The target is a NUDIX hydrolase from Cyanophyceae.

Target sequence: MKEQSHWHTLERFIEIHTPWLTFIGEKLEDERQQILEYWRVEKADSLIIITIQNNQLILPNLSYRPGVKEVTLDFAGGRVTQGLSLHANAYEILHRELGLLHSDILTLTPLNHIGWAINSSFSNQKLYGFVAEISPHTIIRDQWLGRTYPNHSEGINQLLKDLTCLQCRTVLWEWLALEVRKP

Starting minibinder: GKLELDPNDEEQVKKGVDRVQELIFGFNGYTSDPEFAANLPKYREDARQRLKEEGYSEEAVDQMMKKFNEAMA

In silico complex, binder last:
Amino acid sequence: MKEQSHWHTLERFIEIHTPWLTFIGEKLEDERQQILEYWRVEKADSLIIITIQNNQLILPNLSYRPGVKEVTLDFAGGRVTQGLSLHANAYEILHRELGLLHSDILTLTPLNHIGWAINSSFSNQKLYGFVAEISPHTIIRDQWLGRTYPNHSEGINQLLKDLTCLQCRTVLWEWLALEVRKP
Amino acid sequence: GKLELDPNDEEQVKKGVDRVQELIFGFNGYTSDPEFAANLPKYREDARQRLKEEGYSEEAVDQMMKKFNEAMA
Repeated sequence: MKEQSHWHTLERFIEIHTPWLTFIGEKLEDERQQILEYWRVEKADSLIIITIQNNQLILPNLSYRPGVKEVTLDFAGGRVTQGLSLHANAYEILHRELGLLHSDILTLTPLNHIGWAINSSFSNQKLYGFVAEISPHTIIRDQWLGRTYPNHSEGINQLLKDLTCLQCRTVLWEWLALEVRKP
Repeated sequence: GKLELDPNDEEQVKKGVDRVQELIFGFNGYTSDPEFAANLPKYREDARQRLKEEGYSEEAVDQMMKKFNEAMA
């Protein structure tokens, strides 16, 4: 059996709660009994949704991102709210960012079953990915529609040039890898 | 009379689920509510009351909420 090594929390000397994150400064004892001062955050998980209609990838309006001080192109996405399943969170995100209702969505398929760590040395945040297939009869109104990319090699290559968010790129690459393996 | 919902009519169920979604997700802008889980009973109750104001019977409201919960599971 493999031995599991866990560090011990000796003290949390900083613990600041905000609506969006908890900032923690703590003393840890590692497996060699050395004491570390460690700084980290706890925050809600992230959820990113690839949205497909009529063989087009559909992205919502570009938004300003204060973290990088740029307007960026992103798939529909948001934080995972406790009290709702991952599927319910995905439906809420699609409603909020693309104006979609449950009946507009033909399928909603997870890309992963275990959350992917976004920055494991700094936060507990995990990433979850979904693919949503939208009814061909649904009209996504202009107010919700940012950009579309055809689902073929040239379209995907252009989308990859336009996406600068690592979470979005990771979800897109995972989806592409799964599409290659389909019979 | 009051509006009813036939739980075996797929189109009525779809419209019912869509309406509950609009009321719960549109009411609270819930992605900006960090206490969503604690507030969910209130959001559900507000949605129930709104559906009654729209003319649905209590049985129809119960079915709409049930179908919504199933769709979001």

All structures and binding changes here are computational predictions, and none has been observed in an experiment.

## Trial 1: position 33

The mutation is aspartate 33 to glutamate, in the binder's second helix, where the aspartate only grazes the target's Arg79.

Computed binding goes up, and this becomes the best design so far. Glu33 forms a salt bridge with Arg79 and rests against the target's Thr81. The charge is unchanged, so the likely benefit is reach: an extra methylene brings the carboxylate to the arginine. Elsewhere, binder Tyr30 gains a hydrogen bond to target Glu92, binder Ser32 meets target Trp20, and binder Met72 makes a backbone hydrogen bond with target Ala88.

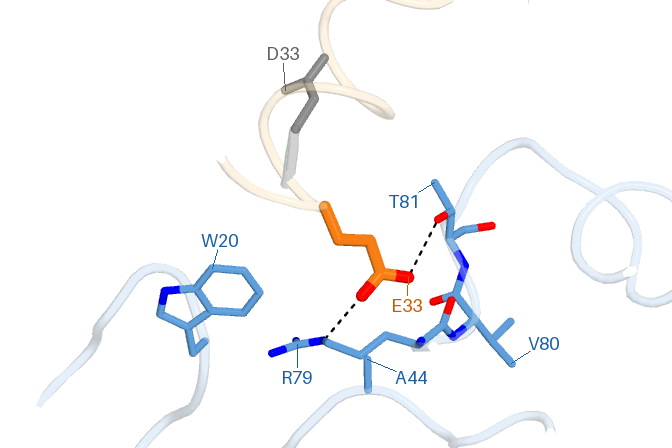
Aspartate 33 to glutamate near target Trp20, Arg79 and Thr81, with the old side chain gray, the new one orange and target residues blue. Here and below, any dashes link polar atoms that lie close in one sampled model; the text goes by what most predictions agree on, which may be fewer bonds.

## Trial 2: position 37

One turn along the same helix, alanine 37 goes to glutamate. The alanine lightly brushes target Thr81 and Gln82.

The modelled interaction gets stronger, so Glu37 is kept. It lies against both loop residues, hydrogen bonds to the backbone of Gln82 and forms its own salt bridge with target Arg79. These polar contacts, which a methyl group cannot make, apparently outweigh the loss of binder Tyr30's hydrogen bond and of binder Glu33's contact with Thr81.

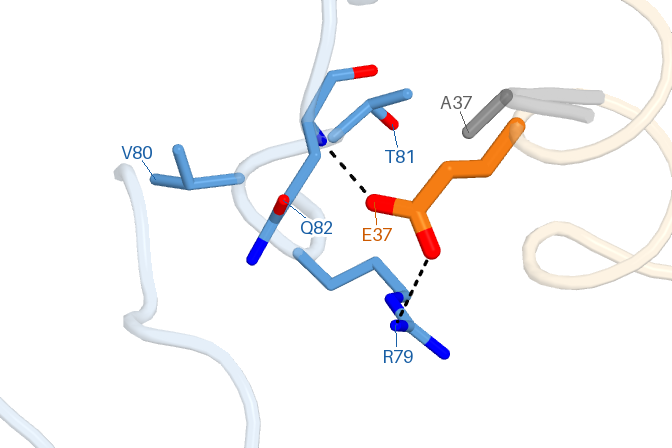
Alanine 37 to glutamate beside target Arg79, Thr81 and Gln82.

## Trial 3: position 36

This trial changes phenylalanine 36 to tyrosine. The ring, also on the second helix, sits against target Thr81 and Glu92.

The variant ranks far lower and is dropped. The binder shifts on the target, Tyr36 has no lasting contact, and binder Glu37 no longer packs against target Gln82. Tyrosine adds only a hydroxyl, which suggests that the site lacks either room or a hydrogen bonding partner for it.

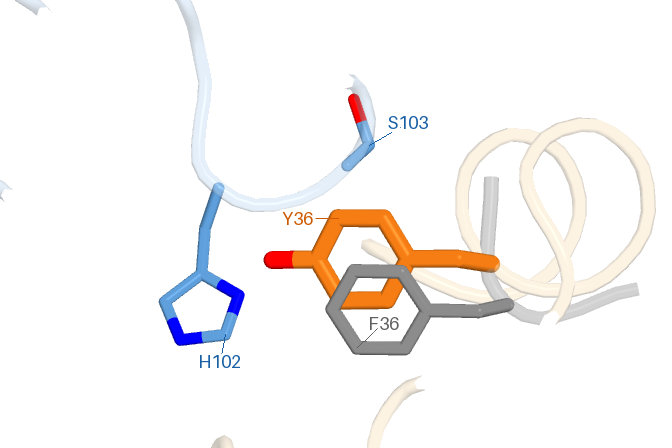
Phenylalanine 36 to tyrosine, with the old binder laid onto the new pose and target His102 and Ser103 drawn.

## Trial 4: positions 5 and 21

Leucine 5 to phenylalanine comes together with glutamine 21 to methionine. Leu5 is in a binder loop with no regular target contact. Gln21, in the first helix, touches target Leu101 and hydrogen bonds to the backbone of target His102.

Computed binding rises, and both mutations carry forward. Met21 gives up the hydrogen bond but nestles among target Tyr91, His95, Leu101 and His102, a setting of rings and aliphatic carbon that suits a flexible, nonpolar side chain. Phe5 stays off the interface. Methionine is thus the more plausible contributor, though the pairing leaves the credit unsettled.

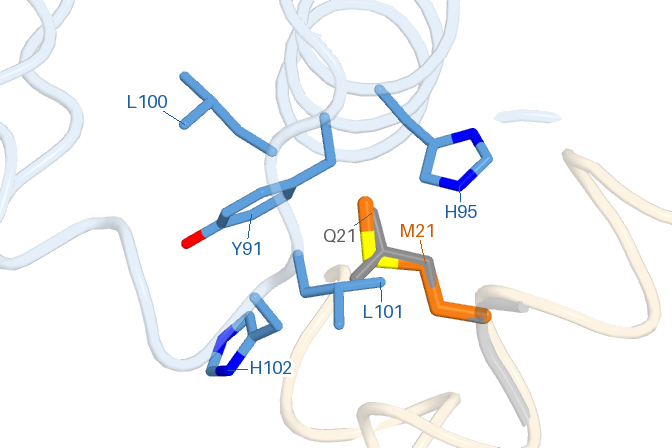
Glutamine 21 to methionine among target Tyr91, His95, Leu101 and His102.

## Trial 5: positions 22 and 32

The mutations are glutamate 22 to serine and serine 32 to leucine. Glu22, on the first helix, leans on target Leu101, while Ser32, in the following loop, touches target Trp20.

The modelled interaction gets much weaker, and neither is kept. Both positions lose their hold on the target, and binder Met72 loses its backbone hydrogen bond with target Ala88. Serine may be too short to reach Leu101, and leucine may fit the loop poorly, but their effects cannot be separated.

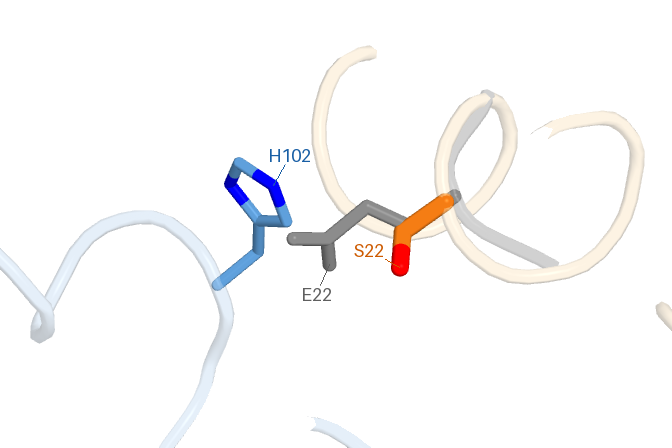
Glutamate 22 to serine near target His102, with the old binder laid onto the new pose.

## Trial 6: positions 25 and 37

Here phenylalanine 25 to methionine is paired with glutamate 37 to isoleucine. Phe25, in the first helix, contacts target Leu84, Tyr91, Glu92 and His95. Glu37 engages target Arg79, Thr81 and Gln82.

Computed binding falls sharply, and the pair is discarded. The binder cannot be placed reliably, so there are no new contacts to read. Methionine lacks the broad, flat face of the ring, and isoleucine can form neither a salt bridge nor a side-chain hydrogen bond. Either loss could matter.

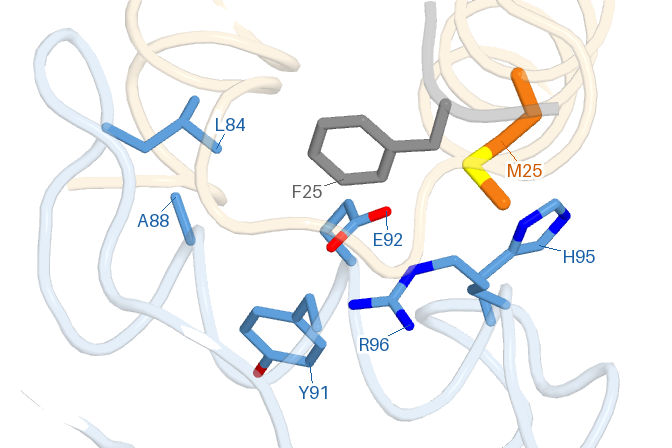
Phenylalanine 25 to methionine, laid onto the earlier design's pose near target Leu84, Tyr91, Glu92 and His95.

## Trial 7: positions 18 and 33

Aspartate 18 goes to tyrosine, and glutamate 33 to aspartate. From the first helix, Asp18 touches target Leu101 and hydrogen bonds to Ser103 and to the backbone of His102 and Ser103. Glu33 now lies against target Trp20 and Arg79, with a salt bridge to target Arg96.

This design ranks far below the best design so far and is set aside. Its position on the target is uncertain. Shortening residue 33 undoes the mutation of trial 1, and a bulky phenol is unlikely to reproduce Asp18's compact hydrogen bonding, so both may contribute.

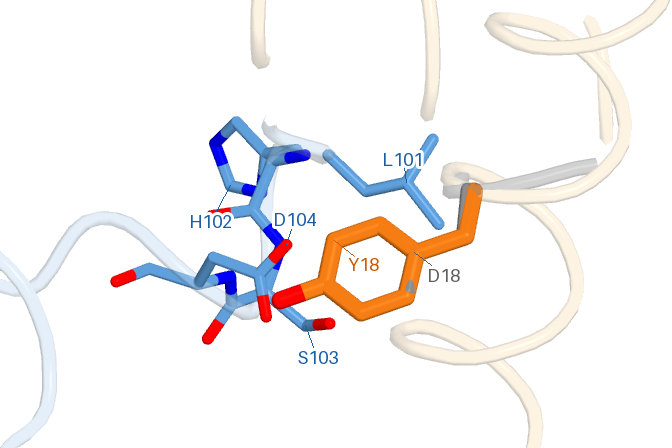
Aspartate 18 to tyrosine, laid onto the earlier design's pose beside target Leu101, His102 and Ser103.

## Trial 8: positions 18 and 26

Aspartate 18 to tryptophan is combined with glycine 26 to histidine. Asp18 makes the hydrogen bonds at target His102 and Ser103, and Gly26, on the same helix, just skims target His95.

The modelled interaction weakens greatly, so both are dropped. No dependable binding arrangement emerges. Tryptophan cannot accept hydrogen bonds as a carboxylate does, and histidine may crowd a spot where the binder had no side chain, though neither idea is tested alone.

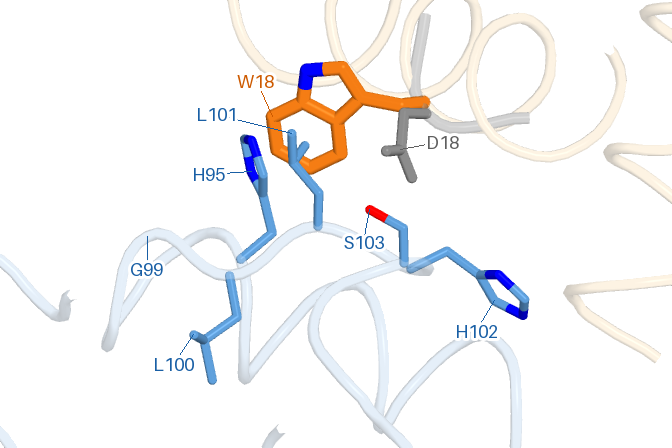
Aspartate 18 to tryptophan, laid onto the earlier design's pose near target Leu101, His102 and Ser103.

## Trial 9: positions 22 and 33

The mutations are glutamate 22 to methionine and glutamate 33 to serine. Glu22 rests on target Leu101, and Glu33 sits by target Trp20, Arg79 and Arg96.

Computed binding goes down steeply, and the best design so far stands. The prediction settles on no clear placement. Serine has neither the charge nor the length to pair with the arginines, which is a plausible cause, but Met22 may share the blame. The binder also loses negative charge at both positions.

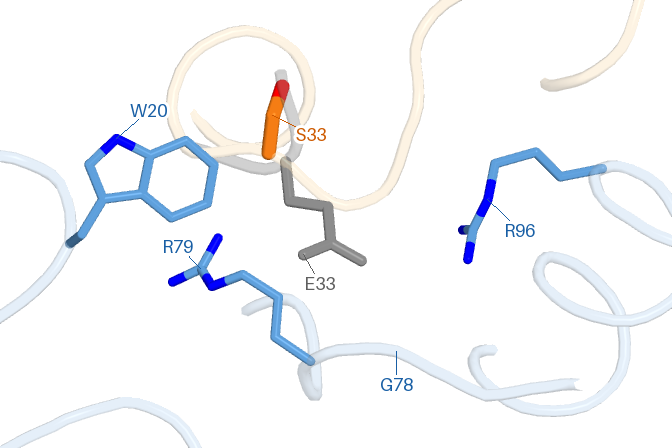
Glutamate 33 to serine, shown with target Trp20, Arg79 and Arg96.

## Trial 10: position 18

Aspartate 18 to alanine is made alone, trimming the side chain that hydrogen bonds at target His102 and Ser103.

The design ranks much lower and is not kept. Here too the docking is unreliable. Alanine is small and favors helices, so crowding is an unlikely cause. The missing carboxylate is the simpler explanation, and it also fits the tyrosine and tryptophan variants.

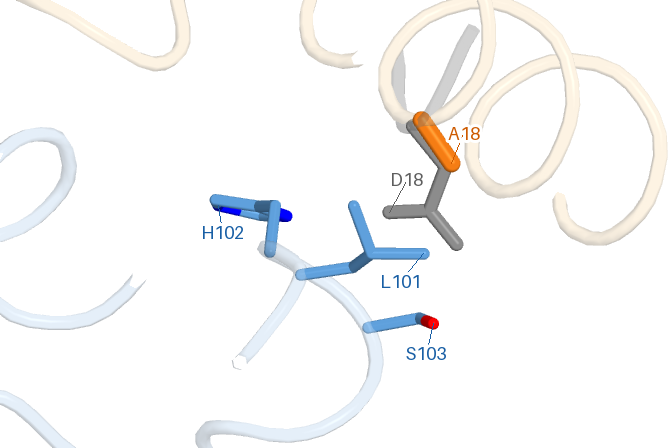
Aspartate 18 to alanine, laid onto the earlier design's pose next to target Leu101, His102 and Ser103.

## Trial 11: position 21

Methionine 21 goes to asparagine. The methionine fills the space among target Tyr91, His95, Leu101 and His102.

A large drop in computed binding follows, and Met21 stays. The variant has no trustworthy fit to the target. Asparagine is shorter and more polar, so it probably leaves this patch unfilled. Glutamine, polar but longer, did support a defined complex in earlier designs, so length may count alongside nonpolar character.

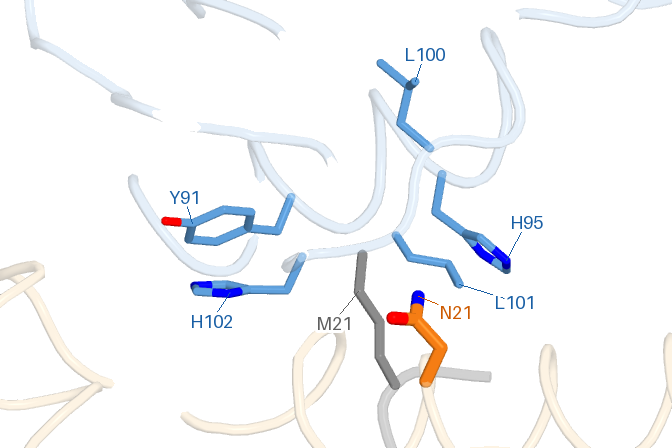
Methionine 21 to asparagine, with target Tyr91, His95, Leu101 and His102.

## Trial 12: positions 36 and 71

Phenylalanine 36 to tyrosine is joined by alanine 71 to proline. Phe36 currently touches target Thr81, Leu84 and Glu92. Ala71, near the end of the third helix, touches target His102.

The modelled interaction is far weaker, and the pair is dropped. Tyr36 again has no persistent contact, while Pro71 meets target His87 instead of His102. Binder Lys14 picks up target Ser103, and binder Phe68 picks up target Leu84 and Ala88, but binder Met72 loses its backbone hydrogen bonds to target Ser85 and Ala88 and its packing on Ala88. Proline may distort the helix end, although trial 3 shows that Tyr36 alone can cause a large predicted loss.

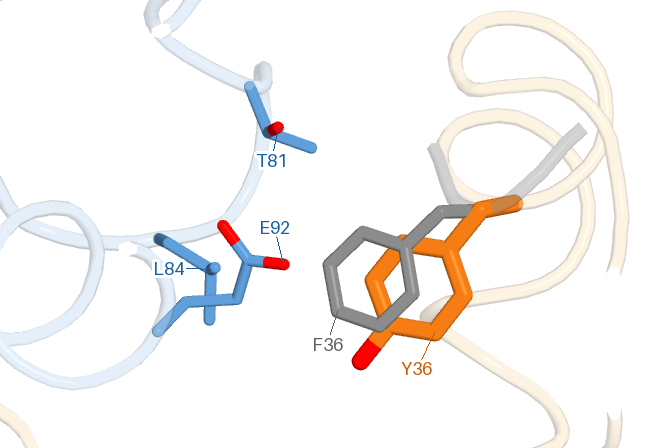
Phenylalanine 36 to tyrosine, shown with target Thr81, Leu84 and Glu92.

## Trial 13: positions 33 and 72

This trial combines glutamate 33 to aspartate with methionine 72 to arginine. Glu33 reaches target Trp20, Arg79 and Arg96. Met72, on the third helix, lies against target Ala88, Tyr91 and His102, and its backbone hydrogen bonds to target Ser85 and Ala88.

The result ranks far lower, and neither mutation survives. The complex is too uncertain to assign contacts. Arginine would bring a charge into a largely nonpolar contact, but trial 1 already favors glutamate over aspartate at 33, so the arginine's share is unknown.

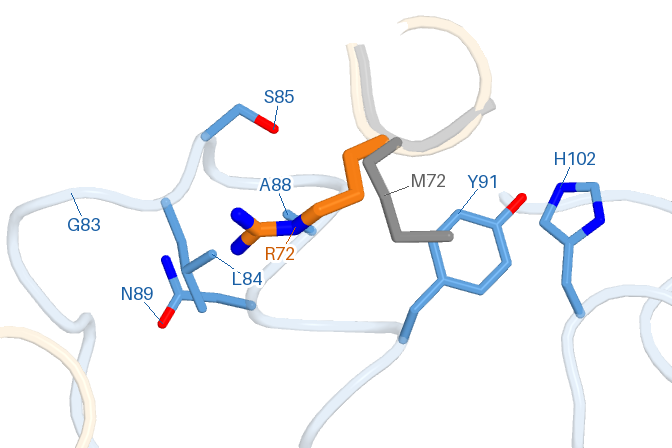
Methionine 72 to arginine, laid onto the earlier design's pose near target Ser85, Ala88, Tyr91 and His102.

## Trial 14: positions 17 and 25

On the first helix, valine 17 goes to histidine and phenylalanine 25 to tyrosine. Val17 touches target His102, and Phe25 lies among target Leu84, Tyr91, Glu92 and His95.

Computed binding drops a long way, and both are discarded. No convincing bound position is found. Each mutation adds bulk and polarity to a nonpolar side chain at the interface, so either could disturb the fit.

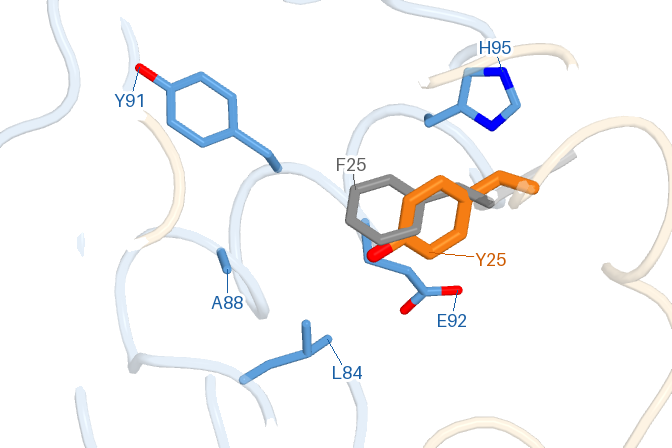
Phenylalanine 25 to tyrosine, laid onto the earlier design's pose among target Leu84, Ala88, Tyr91, Glu92 and His95.

## Trial 15: positions 27 and 28

The mutations are phenylalanine 27 to glutamine and asparagine 28 to arginine. Both sit in the first helix, and neither old side chain consistently touches the target.

The modelled interaction gets stronger, making this the best design so far. Gln27 remains out of contact, while Arg28 extends to target Glu92 and Arg96, and binder Phe25 trades target His95 for Ala88. The long arginine adds packing near an acidic residue, but it also brings its positive charge close to Arg96. The contacts therefore explain the gain only partly, and Gln27 may help indirectly.

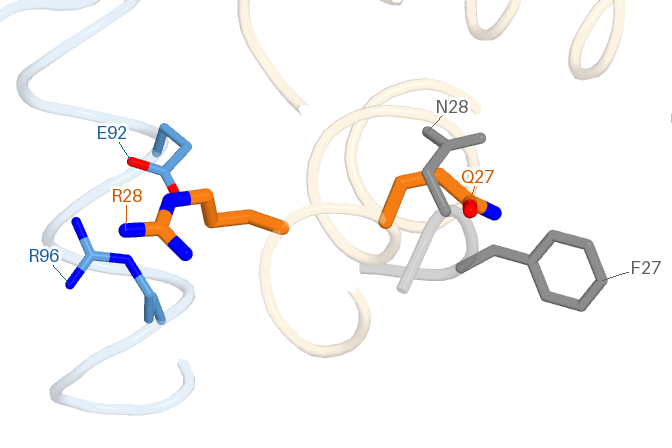
Asparagine 28 to arginine and phenylalanine 27 to glutamine near target Glu92 and Arg96, with the old binder laid onto the new pose.

## Trial 16: position 37

Glutamate 37 goes to methionine. In this design, Glu37 lies against target Thr81 and Gln82 and hydrogen bonds to the backbone of Gln82.

Computed binding goes down, so the glutamate stays. Met37 keeps only the Thr81 contact, and binder Phe25 loses touch with target Ala88. Methionine has similar length but is a poor hydrogen bond acceptor, which suggests that this loop prefers a polar tip, as the alanine and isoleucine variants also imply.

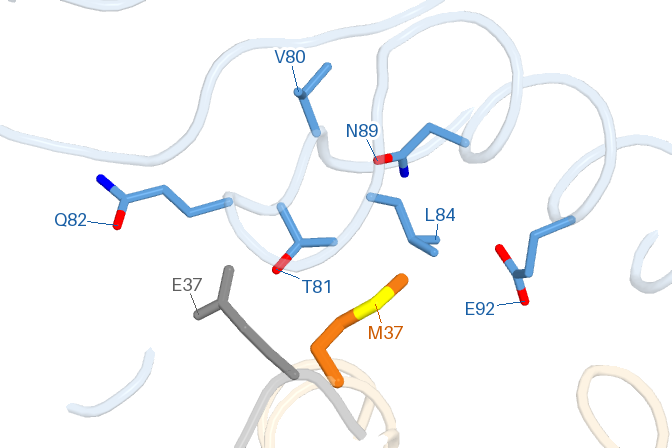
Glutamate 37 to methionine beside target Thr81 and Gln82.

## The final design and what the target wants

The best design overall comes from trial 15 and carries Phe5, Met21, Gln27, Arg28, Glu33 and Glu37. It ranks far higher than the starting design, and its interface is predicted with confidence.

Final sequence: GKLEFDPNDEEQVKKGVDRVMELIFGQRGYTSEPEFEANLPKYREDARQRLKEEGYSEEAVDQMMKKFNEAMA

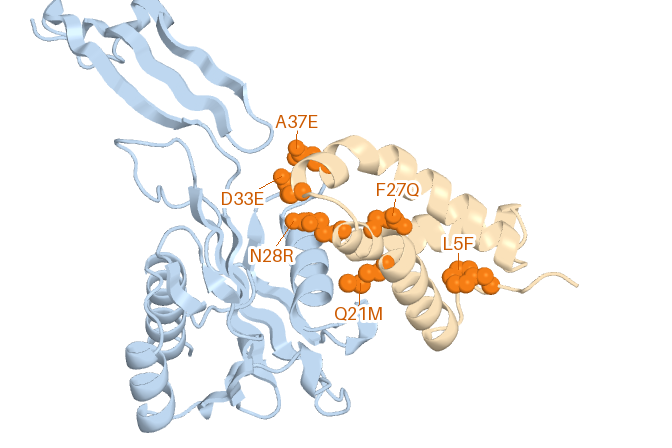
The whole final complex, with the target pale blue, the binder pale orange and the side chains that differ from the start as orange spheres.

The predictions favor a nonpolar center with hydrogen bonding and charged groups around it. In the center, the binder needs a long, nonpolar Met21 against target Tyr91, His95, Leu101 and His102, and a plain Phe36 ring against target Thr81 and Glu92. Binder Phe25 and Met72 cover target Ala88 and Tyr91, while binder Val17, Glu22 and Ala71 line target Leu101 and His102. These look worth keeping, though they were changed only in pairs.

At one edge, the predictions favor Asp18 on the binder, hydrogen bonding at target His102 and Ser103. At the other, they favor long acidic side chains: Glu33 for target Arg79, and Glu37 for the backbone of target Gln82. Binder Arg28 is compatible with target Glu92 and Arg96, but its own contribution is unresolved.

The changes predicted to be most clearly worth avoiding on the binder are removing the carboxylate at 18, placing a short polar residue at 21, adding a hydroxyl at 36, shortening the glutamate at 33 and making 37 nonpolar.